# Reading a nanobody interface, substitution by substitution

The surface covered by this nanobody was a patch of β-strands and flanking loops, where valine, leucine and isoleucine side chains lay among lysines. It belonged to our target, a bacterial secretion system C-terminal sorting domain-containing protein.

Target sequence: MLYLDDMQTDIVVPVNEETNKLPNKFLLSQNYPNPFNPTTTIKYTIQTPLNHPFAKRGNTRGIPISLKVYDVLGREVATLVNKKQKPGAYKVEFNASNLPSGVYLYKLKAGSFVQVKKMILLK

Starting nanobody: EVQLVESGGGLVQPGRSLTLSCAASGFTYSISLTGWYRQAPGKQRELVAAIVNGKPAYADSVKGRFTISRDNAKNSIYLQMNSLRPEDTALYYCAAMTEKNVEKFYWGQGTQVTVSS

Here is the predicted structure of the unmutated complex.
């Protein structure tokens, strides 16, 4: 079983001089590899609050984040992340060894931000 | 209304070939034909071949024997199945999603492939 909390360490955002450690947008990236068998990596970024890049100290505690996987019937087959996270860049490993080959959807919800992508398991 | 129609199944001897076709119609916006699935008796439906970002991809059990292709002018995908084995016996389905609702999945009725002496 994948140990999600160990996979949630803050990842330093790749840097040029204009990019701080804190991302300026929410983003859900395409999983890699895709198609995958049976493991893949999903990356995402959590934005600093829109009004202020380094918002008041209270706003640095993080926002509710979920990253869930669904099959094509809409059934939830995994929860990869379900906790508060601070702004930053993250990656999570998903192991689908117990699922049949098929198309799966992964959905990031970060406060009011929602993005869905598909990934293809081919065993 | 969306329709997917599979054809080309049949009863064949081991080692022979079949070509499956899937024609799509009734779409009012862009669709993503996701590929070919199969379901053997008592087993879960499983993806065996897909076109991903314009590139074919295959389950390990069919690599080198099956070839998926697409004809966008005909709204069709095909599955060339060579060197058929008894374990390829299954009901074969094509599947599609729409770009507007990635959570809605369309299936055809399936076409039966039986590989037996």
């Amino acid at each position: 079983m994948l140990y999600l909390d160990d996979m949630q360490t803050d990842i330093v955002v790749p840097v040029n001089e204009e990019t701080n450690k804190l991302p300026n947008k929410f983003l859900l990236s395409q999983n890699y590899p895709n198609p995958f068998n049976p493991t893949t990596t999903i990356k995402y970024t959590i934005q600093t609050p829109l009004n202020h890049p380094f918002a008041k100290r209270g706003n640095t505690r993080g926002i509710p984040i979920s990253l869930k996987v669904y099959d094509v019937l809409g059934r939830e087959v995994a929860t990869l992340v379900n906790k508060k996270q601070k702004p930053g860049a993250y990656k999570v490993e998903f192991n689908a060894s117990n699922l049949p080959s098929g198309v799966y959807l992964y959905k990031l919800k970060a406060g009011s931000f929602v993005q869905v992508k598909k990934m293809i398991l081919l065993k | 209304e969306v329709q997917l129609v599979e054809s080309g199944g049949g009863l064949v001897q081991p080692g022979r070939s079949l070509t499956l076709s899937c024609a799509a119609s009734g779409f009012t916006y862009s669709i993503s034909l996701t590929g070919w699935y199969r379901q053997a008796p008592g087993k879960q439906r499983e993806l065996v071949a897909a076109i991903v970002n314009g590139k074919p991809a295959y389950a390990d059990s069919v690599k080198g024997r099956f070839t998926i292709s697409r004809d966008n002018a005909k709204n069709s995908i095909y599955l060339q199945m060579n060197s058929l084995r008894p374990e390829d016996t299954a009901l074969y389905y094509c599947a599609a999603m729409t770009e507007k609702n990635v959570e809605k999945f369309y299936w055809g009725q399936g076409t039966q492939v039986t590989v037996s002496s």

Residues were numbered sequentially along each chain, not by an antibody scheme. All structures and binding effects here were computed, and only experiments could confirm them.

Let us follow a ranked series of variants. Each was built on and compared with the reference, the best design up to that point, beginning with the starting nanobody.

## Trial 1: A59V

A59V, in CDR2, was predicted to be deleterious and was dropped. The alanine had only grazed target L122 and K123. With valine, the complex could not be modelled reliably, so a lack of room for the larger side chain remained a guess.

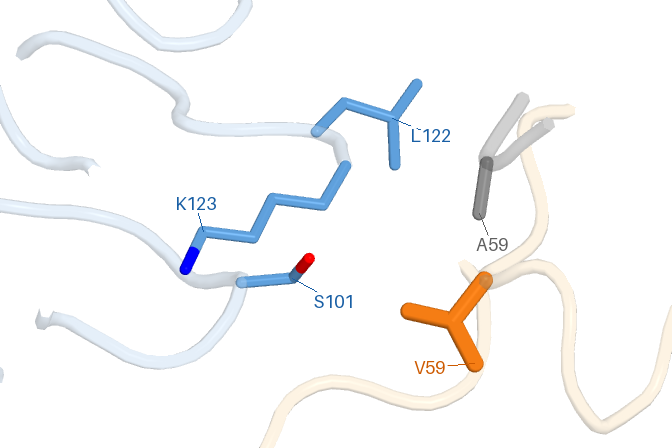
A59V is shown with target S101, L122 and K123, with the old side chain gray, the new one orange and the target's residues blue. The close-ups each come from a single predicted structure, whose polar contacts are dashed; the discussion ignores those that don't recur across predictions.

## Trial 2: S32V

S32V, in CDR1, scored far below the reference. The serine had formed a hydrogen bond to target K118, which a valine side chain cannot do. That loss, or the added bulk, may have mattered, but the variant gave no trustworthy structure to inspect.

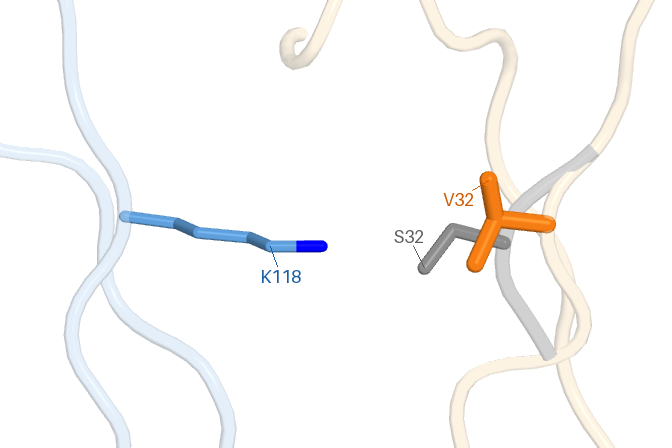
S32V is shown beside target K118.

## Trial 3: Y29S

The predicted effect of Y29S was positive, and the variant became the reference. Neither tyrosine nor serine at this CDR1 position kept a lasting contact with the target, so the interface did not explain the gain.

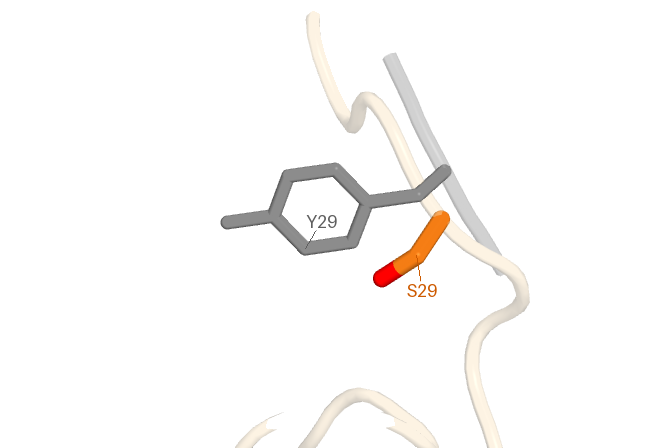
Y29S is shown with no target residue near enough to draw.

## Trial 4: L33W

L33W, also in CDR1, scored below the reference, and leucine stayed. It had rested against target V103, I120 and K118, a lysine whose long hydrocarbon stem can serve as a nonpolar surface. Tryptophan met the same partners, suggesting that its large, rigid ring simply fitted them less well.

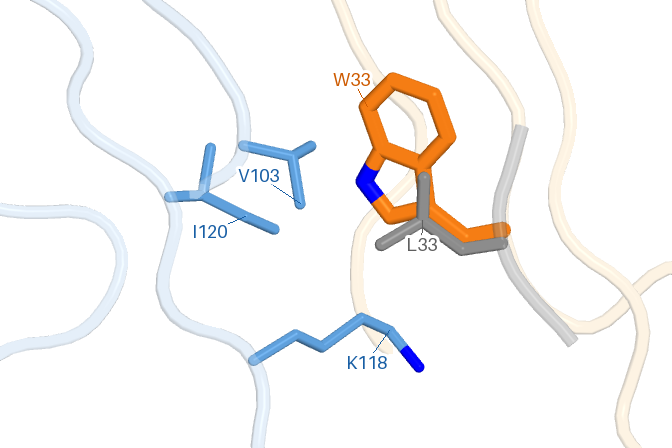
L33W is shown among target V103, K118 and I120.

## Trial 5: Y58W and F105I

Together, Y58W in CDR2 and F105I in CDR3 were predicted to be strongly deleterious, and neither was kept. Binder position 58 only brushed target L122 with either ring. Binder F105 had covered target V72 and V103, whereas isoleucine reached only V72. Elsewhere, binder M97 picked up target V103, and binder V52 lost target P35. This trial could not divide the penalty between the substitutions.

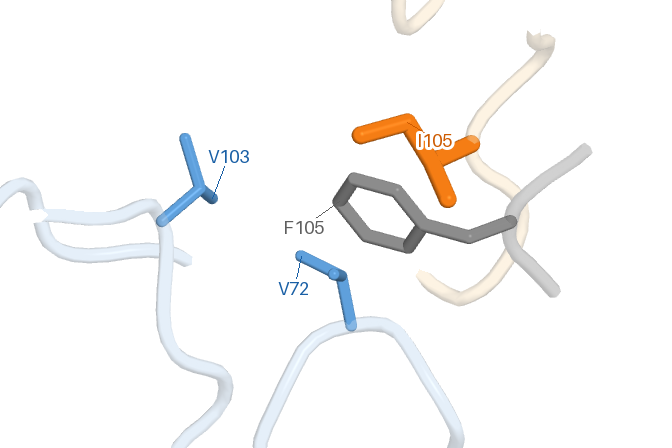
F105I is shown with target V72 and V103.

## Trial 6: M97I

M97I, in CDR3, had a negative predicted effect and was set aside. Both residues lay against target K118, so the contacts offered no clear cause. Perhaps flexible methionine followed the lysine more easily than isoleucine, which branches at the β-carbon, right beside the backbone.

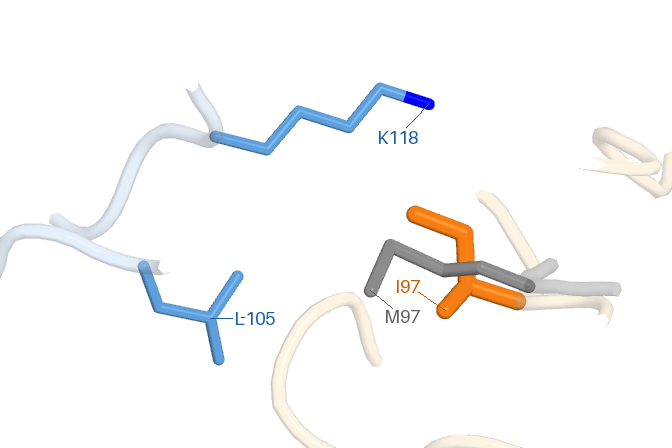
M97I is shown near target L105 and K118.

## Trial 7: F105W

F105W scored below the reference, which therefore stood. Tryptophan contacted target V72 and V103 just as phenylalanine had. The larger ring found no new partner and may have been harder to accommodate.

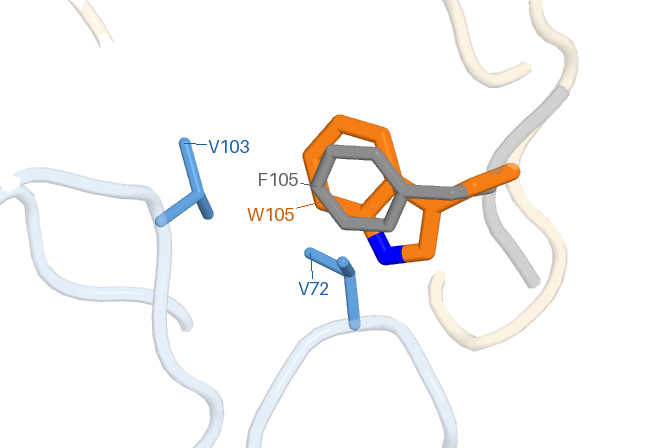
F105W is shown against target V72 and V103.

## Trial 8: F105L

F105L was predicted to be beneficial and was carried forward. Leucine held on to target V72 but gave up target V103, which binder M97 now touched, while binder V52 lost target P35.

Notice that the same contact changes had accompanied the much poorer Y58W and F105I pair. Knowing which residues touched was therefore not enough. The difference could have come from the shapes of leucine and isoleucine, from Y58W, or from both.

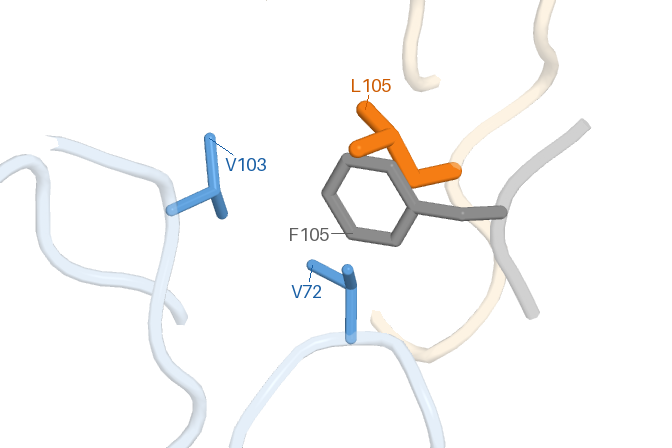
F105L is shown beside target V72 and V103.

## Trial 9: L33G

The predicted effect of L33G was strongly negative, so leucine again stayed. Glycine, lacking a side chain, gave up the contacts with target V103, K118 and I120, and binder S32 lost its hydrogen bond to K118.

New contacts did appear: binder M97 reached target I120, and binder N101 and K104 made backbone hydrogen bonds to target K118. Apparently they could not replace the leucine. Taken with L33W, this suggested a site suited to a medium-sized hydrophobic residue.

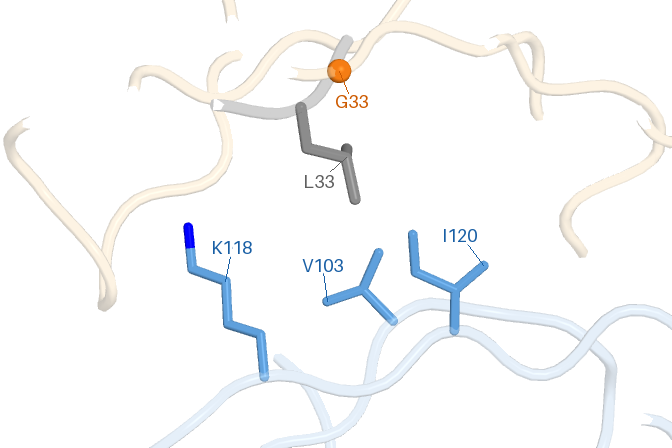
L33G is shown with target V103, K118 and I120.

## Trial 10: V52D

V52D, in CDR2, scored above the reference and took its place. Valine had leaned on target I120. Aspartate preserved that contact and added a salt bridge to target K118. Binder S32 lost its hydrogen bond to that lysine, and binder M97 lost target V103, but the pairing of opposite charges plausibly outweighed both losses.

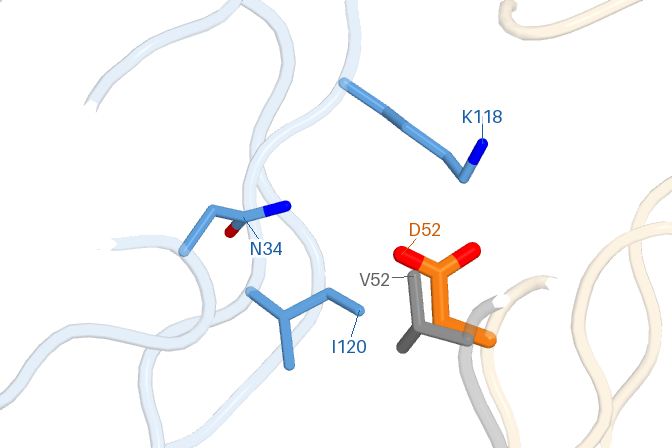
V52D is shown near target N34, K118 and I120.

## Trial 11: D52I

D52I was predicted to be deleterious, and aspartate was retained. Isoleucine touched target P35 as well as I120, and the hydrogen bond from binder S32 to target K118 returned, but the salt bridge was gone. Both valine and isoleucine had now ranked below aspartate, supporting the idea that charge mattered more here than nonpolar contact.

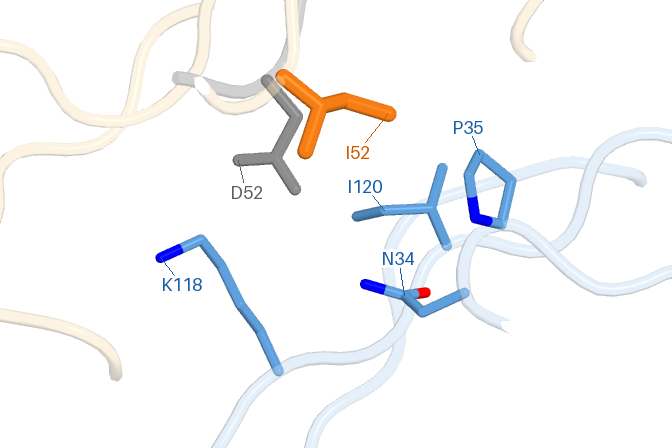
D52I is shown with target N34, P35, K118 and I120.

## Trial 12: V102I and L105M

The CDR3 pair V102I and L105M had a positive predicted effect, and both entered the reference. Binder V102 had touched only target V116, while isoleucine extended to the target's L105 and K117 too. At the binder's own position 105, methionine kept target V72 and regained V103. Broader packing across the strands was a likely explanation, although neither substitution could be credited alone.

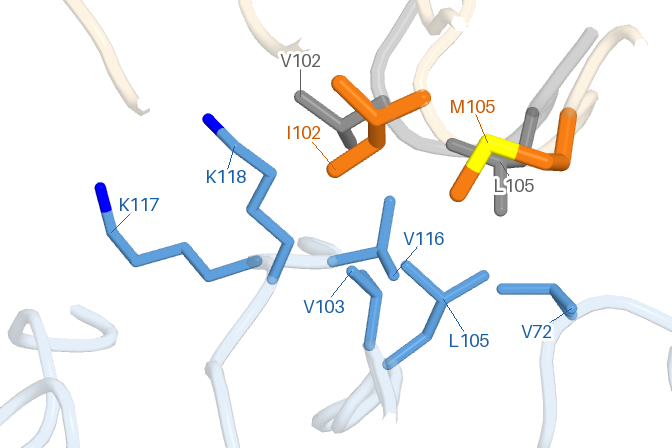
V102I and L105M are shown with target V72, V103, L105, V116, K117 and K118.

## Trial 13: K100Y

K100Y, in CDR3, was predicted to be neutral, and the reference kept its lysine. Neither side chain engaged the target consistently, which may be why exchanging a charge for an aromatic ring made so little difference.

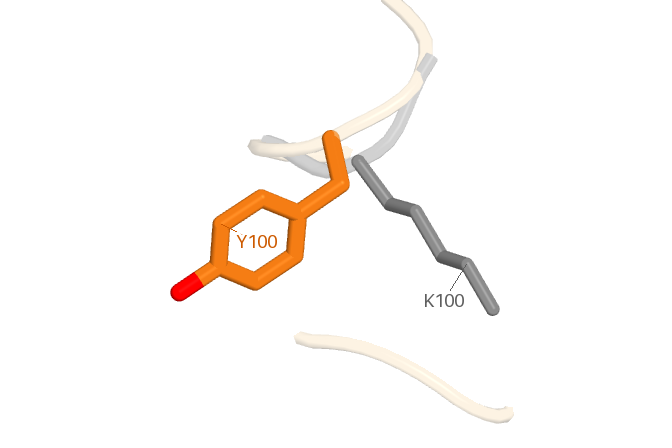
K100Y is shown without target residues, none being close enough to draw.

## Trial 14: I102Y and M105Y

I102Y with M105Y scored below the reference, and the pair was discarded. Binder Y102 retained target V116 but lost target L105 and K117, and binder E103 also lost target L105. Binder Y105 still met target V72 and V103. The reduced packing offered a possible cause, though either tyrosine could have contributed.

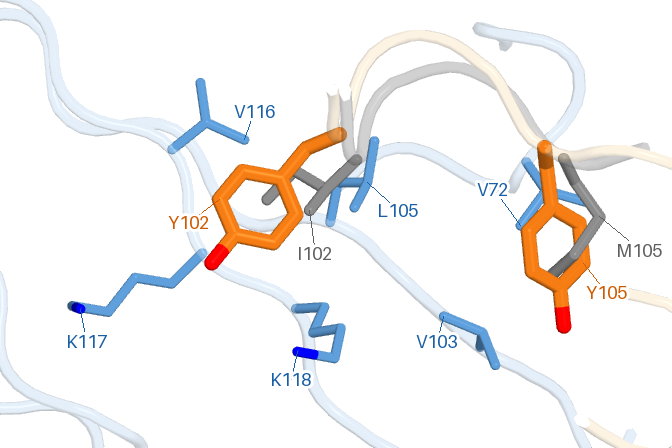
I102Y and M105Y are shown with target V72, V103, L105, V116, K117 and K118.

## Trial 15: S32Y

The predicted effect of S32Y was negative, so serine remained. By now the serine only skimmed target K118. Tyrosine made fuller contact with it, but binder I102 lost target L105. Together with S32V, this suggested that small size mattered here even without the hydrogen bond.

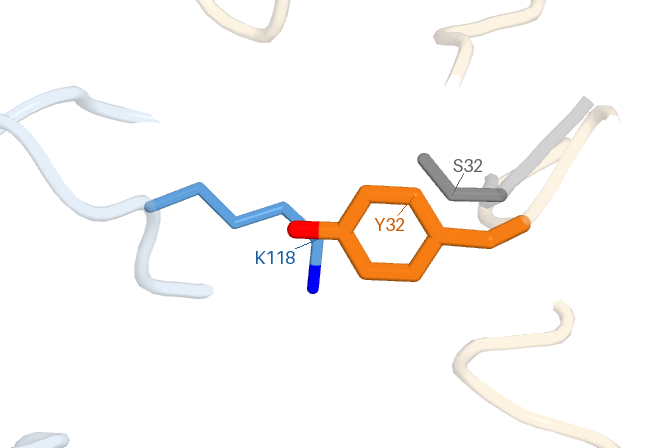
S32Y is shown next to target K118.

## Trial 16: M105I

M105I was predicted to be deleterious and was not adopted. Methionine had spanned target V72 and V103, whereas isoleucine touched only V72, leaving V103 to binder M97. Leucine had shown that same pattern yet scored above phenylalanine, so the lost contact was probably not the whole story. Isoleucine's β-branch may have fitted poorly.

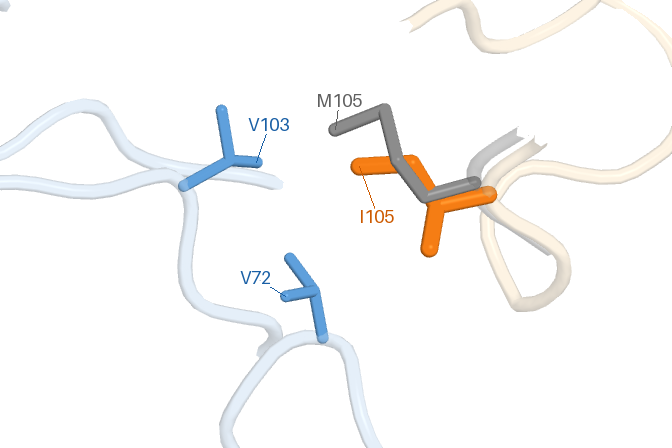
M105I is shown with target V72 and V103.

## Y29S, V52D, V102I and F105M together

The best design overall was the reference established in trial 12. It carried Y29S, V52D, V102I and F105M, scored far above the starting nanobody, and had a confidently predicted interface.

Final nanobody: EVQLVESGGGLVQPGRSLTLSCAASGFTSSISLTGWYRQAPGKQRELVAAIDNGKPAYADSVKGRFTISRDNAKNSIYLQMNSLRPEDTALYYCAAMTEKNIEKMYWGQGTQVTVSS

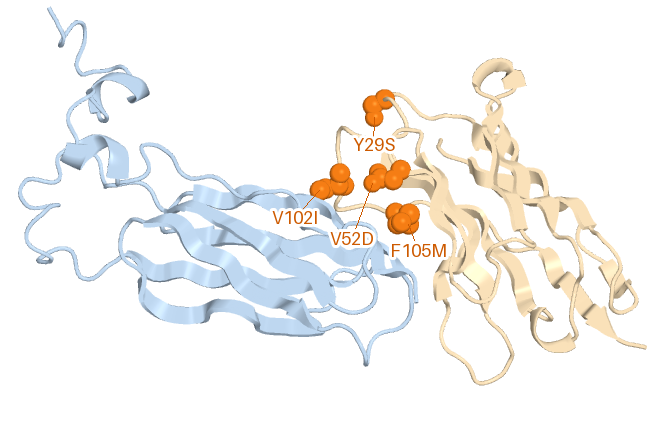
The whole final complex is shown with the target pale blue, the binder pale orange and the side chains that differ from the start as orange spheres.

So what did this target want from a binder? At the strands, the predictions favored a medium-sized hydrophobic residue, binder L33, against target V103, K118 and I120. Around target K118, they favored an acid at binder position 52, flexible methionine at 97 and a small serine at 32. In CDR3, they preferred the nonaromatic pair I102 and M105, the former on target L105, V116 and K117, the latter on target V72 and V103.

Other modelled contacts were never tested by substitution. In the framework, binder Y37 hydrogen-bonded to the backbone of target V103, binder L47 and D60 paired backbone to backbone with target S101 and K123, respectively, and binder Q44 rested on target P100. In CDR3, binder E103 lay against target L105 and V116.

The predictions argued against glycine or tryptophan at binder position 33, larger residues at 32 or 59, isoleucine at 97 or 105, and aromatic rings at 105. Overall, they favored nonpolar side chains matched to the surface in size and shape, with a negative charge placed to meet target K118.